# Reshaping a nanobody against a Deefgea cupredoxin

The target was a cupredoxin family protein from Deefgea. Its binding site combined a helix bearing charged and hydrophobic side chains with a short strand and acidic loops.

Target sequence: MLTKLSKLVLAFSGLVVSTCVWSSGSHHAHDPMGEPAKTTTRTISIRMSDTMRYTPNVIQIKRGEAVTLAFKNEGQLKHEAVLGQLDELKKHAELMKMHPDMEHDDPKSISAKAGETALMKWKFTKAGTFYIACLKPGHFEAGMRAQIVVK

Starting nanobody, 123 residues: QVQLVESGGGLVQAGGSLRLSCAASESIFSLDYVGWFRQAPGPEREFVATIDPDSGSKYYRNSVKGRFTISRDNAKNTVYLQMNNMKPEDTAVYYCAAILLIYGPRPRFLYYWGQGTQVTVSS

Predicted structure:
């Protein structure tokens, strides 16, 4: 309860970002993992397969690093990569089963059709273990997730 | 206990636009999702769009992505659905929904619904 109210205060700081009139968007300073990035210093290639796997499935990142995660879909099914904390991703995976035609529209997510490469650019400002997961119905439960370890 | 009041429905020509509003009686930040569903003649309400009020993440039915935009006004506890380039198949009763995750060994969602507002798209 209290934690959700704390996030409301972040949205109120519109005057601090008065040059940036946007609802939470890019309000990167308060994301528990970091913020979207425009420029990055390295690219990490991640393959997605119809066996419901990311390769590699553990990614090491230094705290403060801005990276490009390049997801290549080598399968025939459409796949996603959604960046988040594990409990958040579990919640979203359950909602996707109820509403399987749901699509994400934010900088913490990408989707890729068969053969496509999709890019996510993110600066990881907080140490911890975070996750990438495919939230197409059933894919998370089949093991389609990877760890993002930020030290 | 959240109460939801929709407004903004009506008649629109194909290709036109409407904006729906949903005012919540309580802070939307205590909810897991707030969004819009619709029901045409037929058995099921279908998902249209939802927003996670904490993160601001937005989710759309694939047939409306690029045409519809969900947004929020935190100060007014209000969620909006901007519907552009409307098509006859968008004709439906549109419901605002508040969605709360019930944690436990098997997570469940509770849905709280508004009264609905009719949207009709004429050709």
């Amino acid at each position: 309860m209290l934690t959700k109210l704390s996030k409301l205060v972040l949205a109120f700081s519109g005057l601090v970002v008065s040059t940036c009139v946007w609802s939470s968007g890019s309000h990167h300073a308060h994301d528990p993992m970091g913020e979207p990035a425009k420029t990055t210093t390295r690219t990490i290639s991640i393959r997605m397969s119809d066996t419901m796997r990311y390769t590699p499935n553990v990614i090491q990142i230094k705290r403060g690093e801005a990276v490009t995660l390049a997801f290549k879909n080598e399968g025939q099914l459409k796949h996603e990569a959604v960046l988040g904390q594990l409990d958040e991703l579990k919640k979203h995976a359950e909602l996707m089963k109820m509403h399987p035609d749901m699509e994400h529209d934010d900088p913490k997510s990408i989707s890729a059709k068969a053969g496509e490469t999709a890019l996510m650019k993110w600066k990881f400002t907080k140490a911890g273990t975070f996750y990438i997961a495919c939230l197409k119905p059933g894919h998370f439960e089949a093991g389609m997730r990877a760890q993002i370890v930020v030290k | 206990q959240v109460q939801l009041v929709e407004s903004g429905g009506g008649l629109v020509q194909a290709g036109g636009s409407l904006r729906l509003s949903c005012a919540a009686s309580e802070s939307i930040f205590s909810l897991d999702y707030v969004g819009w569903f619709r029901q045409a003649p037929g058995p099921e309400r279908e998902f249209v769009a939802t927003i996670d009020p904490d993160s601001g993440s937005k989710y759309y039915r694939n047939s409306v992505k690029g045409r519809f935009t969900i947004s929020r006004d935190n100060a007014k506890n209000t969620v909006y659905l901007q519907m552009n380039n409307m098509k006859p198949e968008d004709t439906a009763v549109y419901y605002c929904a508040a969605i709360l995750l019930i944690y436990g060994p098997r997570p469940r969602f509770l849905y709280y619904w508004g009264q609905g507002t009719q949207v009709t798209v004429s050709s």

Every structure and binding outcome here came from computation, not measurement. Numbering runs sequentially along each chain rather than following an antibody scheme.

Initially, the binder's CDR1 and CDR3 loops met the target helix around K91 and L95, while CDR2 and the framework lay along target M102 to D105. A script chose the replacements, and each variant was compared with the best so far, the working design.

## Y59R/Y111A

In predicted binding, the Y59R/Y111A variant was severely impaired. Binder Y59 had rested against target H92, M102 and H104, and binder Y111 had hydrogen-bonded to target H99. The variant could not be placed reliably, and either loss may have been responsible. The starting design stayed.

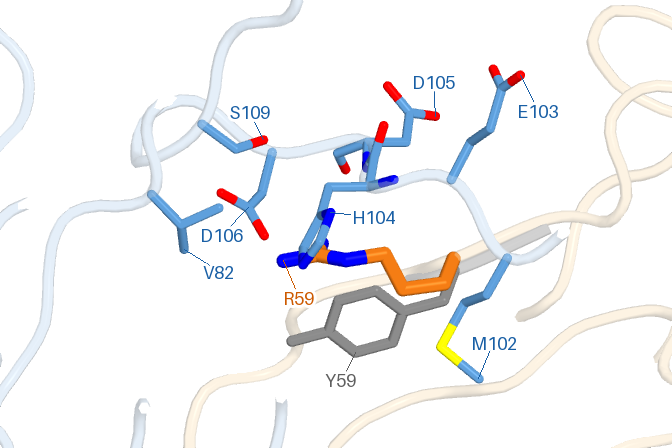
Y59R overlaid on the earlier pose, with the old side chain gray, the new one orange, and target residues including M102 and H104 blue. Only one of the repeated predictions is pictured each time, with dashes for its possible hydrogen bonds; the description keeps to bonds found in a majority of the models.

## S30T/S57P

With S30T/S57P, the binder was predicted to hold the target less avidly, so both were dropped. Binder S30 had only grazed target K4, and binder S57 target D106 and K108. Proline may have distorted CDR2, but no trustworthy pose emerged to show it.

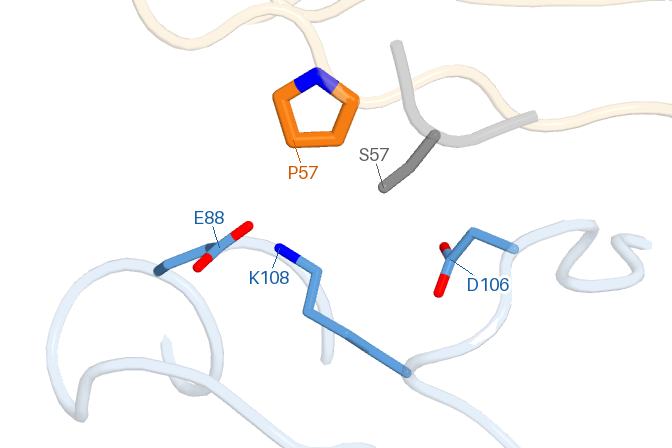
S57P beside target E88, D106 and K108.

## D54S/L101Y

The modelled complex bearing D54S/L101Y was likely tighter, and this became the working design. Binder Y101 lay against target K91, as the leucine had. Binder position 54 gave up a glancing contact with target K7, and binder D52 lost its salt bridge to target K91. These contacts did not explain the gain.

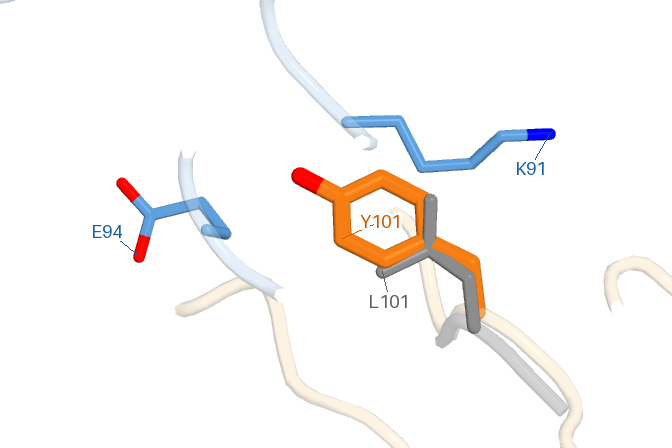
L101Y beside target K91 and E94.

## Y33E/S57Y/F109W/Y111L

Introducing Y33E/S57Y/F109W/Y111L greatly weakened predicted binding, and the set was discarded. Binder Y33, F109 and Y111 had together covered target K91, H92, E94, L95, M98 and H99. Disturbing that aromatic cover plausibly hurt, although the new arrangement remained uncertain.

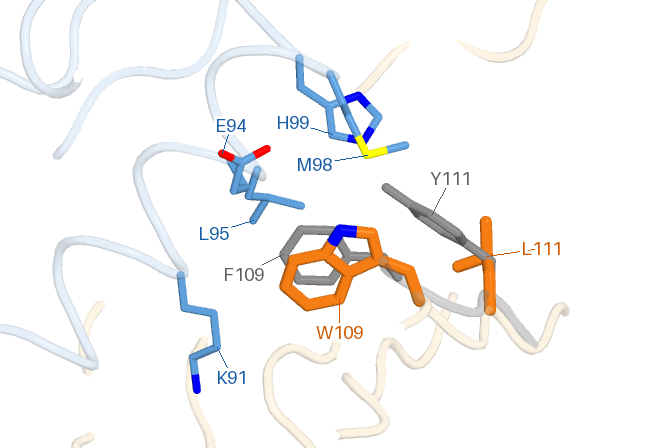
F109W and Y111L overlaid on the earlier pose, near target E94, L95, M98 and H99.

## Y33V/Y59S

Binding-wise, Y33V/Y59S was computed to be badly impaired and was not kept. Both binder tyrosines had touched target H92, with Y33 also hydrogen-bonding to it. Shortening both may have left that histidine unsupported, but there was no dependable pose to inspect.

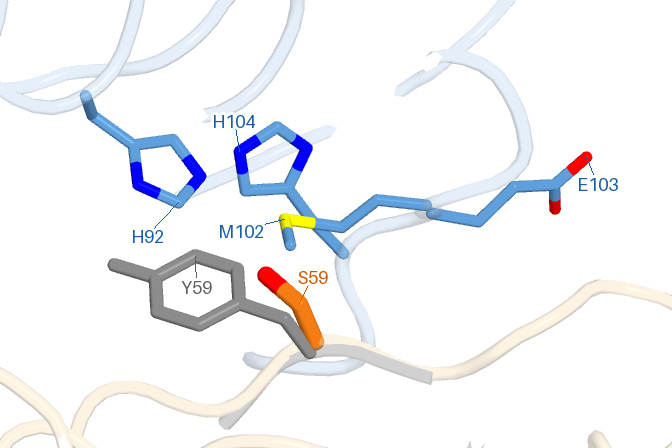
Y59S overlaid on the earlier pose, near target H92, M102 and H104.

## Y33D/D52Y

With Y33D/D52Y, the binder was expected to bind more avidly, and the pair was carried forward. Binder D33 kept the hydrogen bond to target H92 while giving up the tyrosine's packing against K91 and L95. Binder D52 had sat near the similarly charged target E88. Its successor, Y52, leaned on target E88 and H92 and hydrogen-bonded to K91.

Binder S55 and S57 also gained hydrogen bonds to target E88. Relief of charge repulsion was a reasonable explanation, though neither replacement was tested alone.

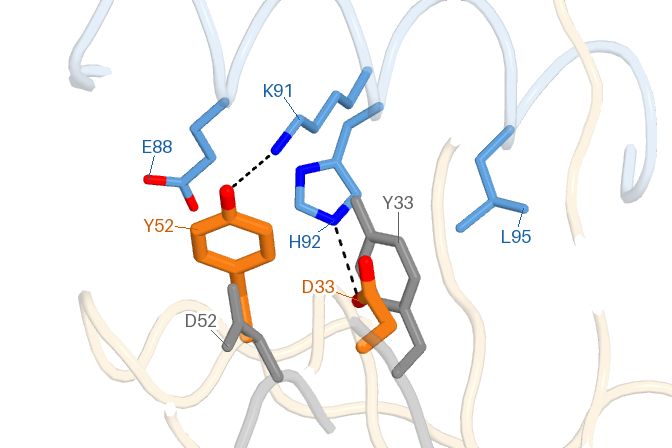
Y33D and D52Y beside target E88, K91, H92 and L95.

## S57R/Y59H/I99V/Y101R

The complex with S57R/Y59H/I99V/Y101R was predicted to be far looser, leaving the working design in place. Binder S57 had hydrogen-bonded to target E88 and K108, and the other replaced residues had all packed against the site. Without a credible pose, the damage could not be traced.

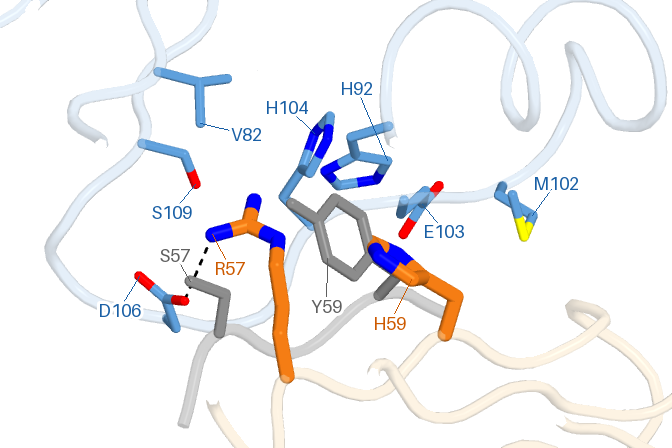
Y59H and S57R near target V82, H92, M102, H104 and D106.

## S57K/I99Y

Putting S57K/I99Y into the binder sharply weakened computed binding, and neither was retained. Binder I99 had made a hydrophobic contact with target L95, where tyrosine may have been too bulky. The new lysine might also have been repelled by target K108. No reliable structure was available to check either idea.

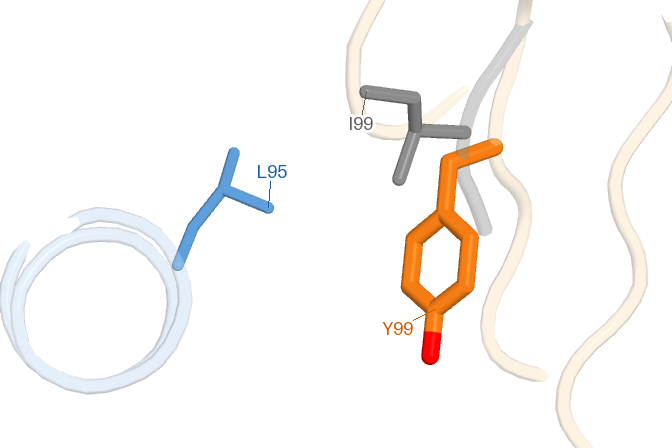
I99Y overlaid on the earlier pose, next to target L95.

## Y52S/F109K

The Y52S/F109K variant was heavily impaired in predicted binding and was set aside. It removed the binder ring resting on target E88 and H92, and another covering E94, L95 and M98. The pose was unresolved, but a small serine and a charged lysine would probably replace little of that packing.

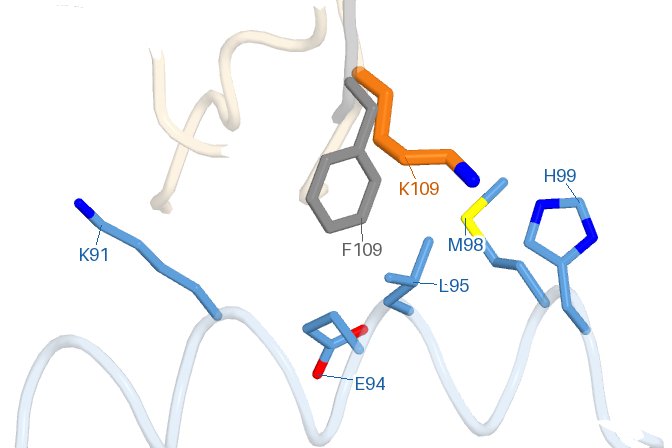
F109K near target E94, L95 and M98.

## S57L/Y59A

With S57L/Y59A, the modelled binder gripped the target more avidly and became the working design. Binder L57 traded serine's hydrogen bonds for packing against target V82, H92, H104, D106 and K108. Binder A59 still touched target M102 and H104 but no longer reached H92. Nearby, binder K58 gained a salt bridge to target D106, while binder Y52 lost its contacts with target K91 and H92.

Earlier variants altering either position had fared poorly. Perhaps this pair was complementary, with alanine freeing space for leucine's hydrophobic side chain.

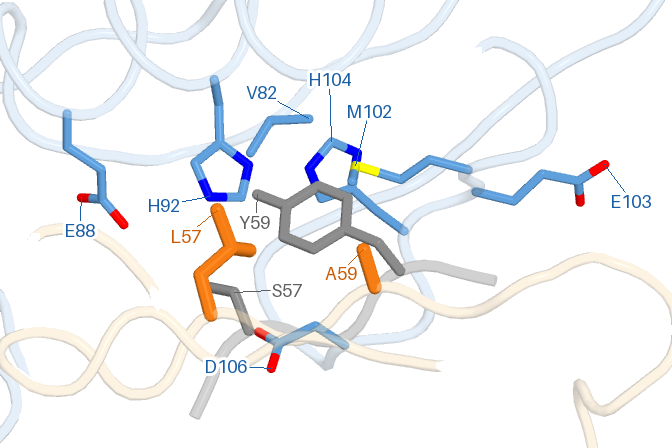
Y59A and S57L among target V82, H92, M102, H104 and D106.

## P53S/Y103E

The predicted complex bearing P53S/Y103E was about as tight as before, so the working design stood. Binder position 53 made no lasting contact either way. Binder Y103 had hydrogen-bonded to target D87 and K91, whereas E103 formed a salt bridge with target K90. The gains and losses apparently balanced.

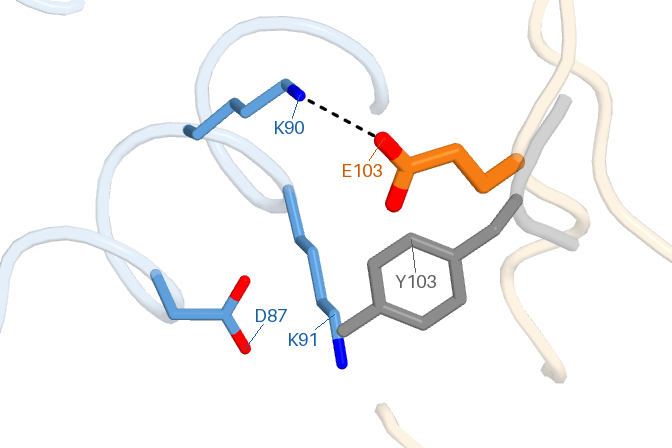
Y103E beside target D87, K90 and K91.

## T50W/A59Y

Adding T50W/A59Y weakened expected binding drastically, and both were rejected. Binder T50 had only brushed target M102, which binder A59 also touched. No convincing pose was found. Tyrosine had been tolerated at binder position 59 earlier, so crowding with L57 or the new tryptophan was a possible cause.

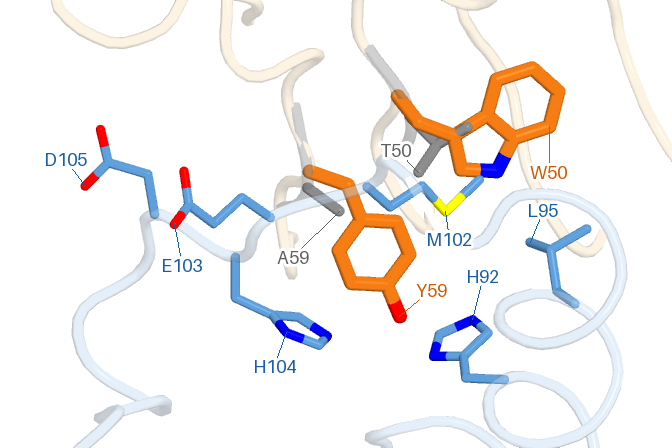
A59Y and T50W near target H92, L95, M102 and H104.

## F29L/Y52T/R108Y/L110I

In computed binding, the F29L/Y52T/R108Y/L110I variant was improved, and all four were kept. Binder T52 preserved the tyrosine's contact with target E88 and added a hydrogen bond to target H92. The other three positions had no persistent contacts before or after.

Elsewhere, binder R72 gained a hydrogen bond to the backbone of target H30, while binder D33 and I99 lost touch with target L95. Threonine's hydroxyl offered the most direct explanation, but indirect help from its companions remained possible.

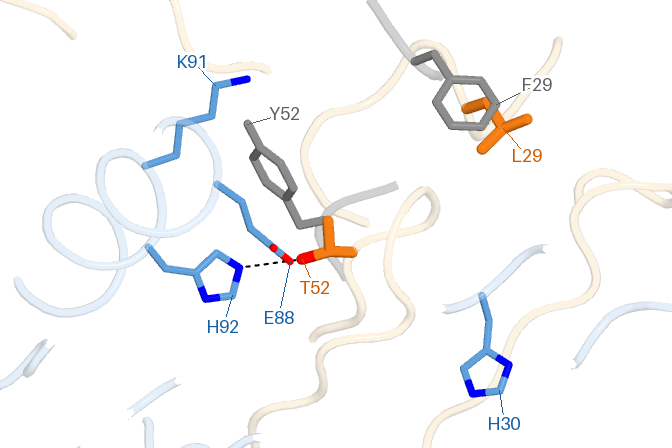
Y52T and F29L with target H30, E88, K91 and H92.

## D32Y/D33S/S55F/Y111W

With D32Y/D33S/S55F/Y111W, the binder was predicted to bind far less avidly, and the set was dropped. Binder F55 reached a broad patch including target P32, M33, G84 and Q85. However, the salt bridge from binder D32 to target K91 vanished, as did hydrogen bonds from binder D33 and T52 to target H92. Binder W111 touched target L95 instead of H99. The added packing apparently could not repay those polar losses.

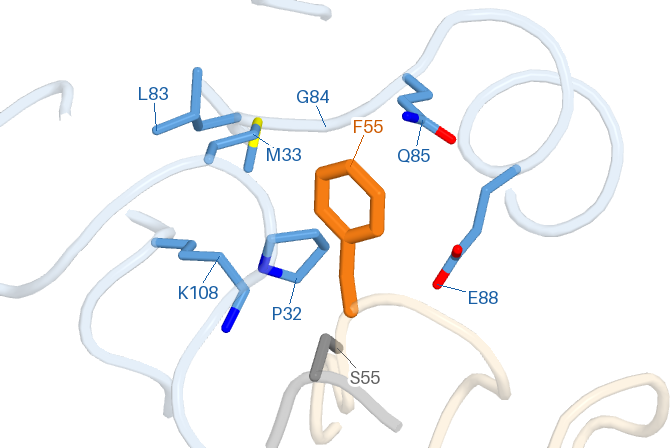
S55F among target P32, M33, G84, Q85, E88 and K108.

## D33E/Y103F/F109Y/Y111M

The complex carrying D33E/Y103F/F109Y/Y111M was modelled as much looser, and none was adopted. Binder E33 still hydrogen-bonded to target H92, but binder T52 no longer did. Lacking a hydroxyl, binder F103 lost the hydrogen bonds to target D87 and K91. Binder Y109 retained only target M98, and binder M111 let go of target H99. Several modest chemical changes seemingly added up.

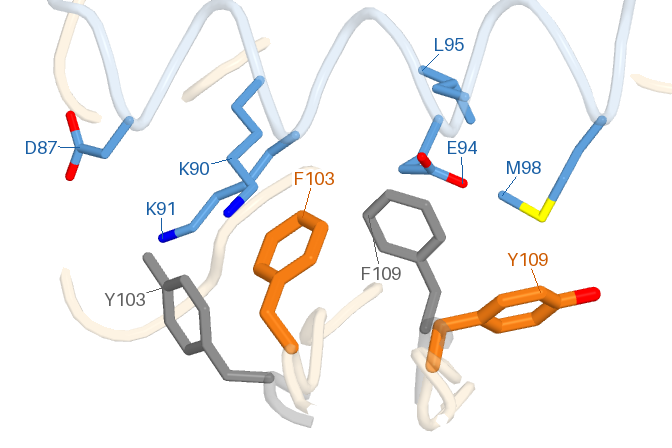
Y103F and F109Y near target D87, K90, K91, E94, L95 and M98.

## What this target wants from a binder

The best design carried F29L/Y33D/D52T/D54S/S57L/Y59A/L101Y/R108Y/L110I. Its predicted binding was far better than the starting nanobody's, and its interface was modelled with confidence.

Final sequence: QVQLVESGGGLVQAGGSLRLSCAASESILSLDDVGWFRQAPGPEREFVATITPSSGLKAYRNSVKGRFTISRDNAKNTVYLQMNNMKPEDTAVYYCAAILYIYGPRPYFIYYWGQGTQVTVSS

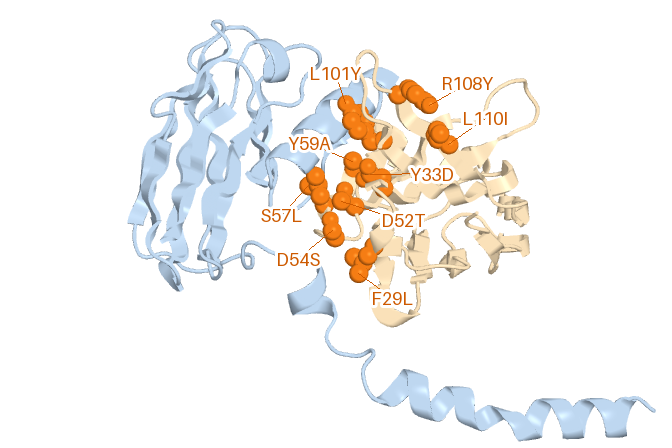
The final complex, with the target pale blue, the binder pale orange, and side chains differing from the start as orange spheres.

Around target E88, K91 and H92, the predictions favored short polar partners. Binder D32 paired with the lysine, D33 and T52 hydrogen-bonded to the histidine, and uncharged T52 and S55 met the glutamate. Along the helix, they favored aromatic cover from binder Y101, Y103, F109 and Y111, with framework F37 and F47 against target H99.

Near the target strand, the preferred binder combination was hydrophobic L57 with small A59. Binder K58 and Y60 supplied backbone hydrogen bonds, while binder K58, R61 and K65 paired with target D106, D101 and E103, respectively.

The predictions argued against an acid beside target E88, crowding at binder positions 50, 57 and 59, and trading polar anchors for bulk. Every variant replacing binder F109 or Y111 fared far worse. Because replacements always came in groups, these preferences apply most securely to the combinations tested.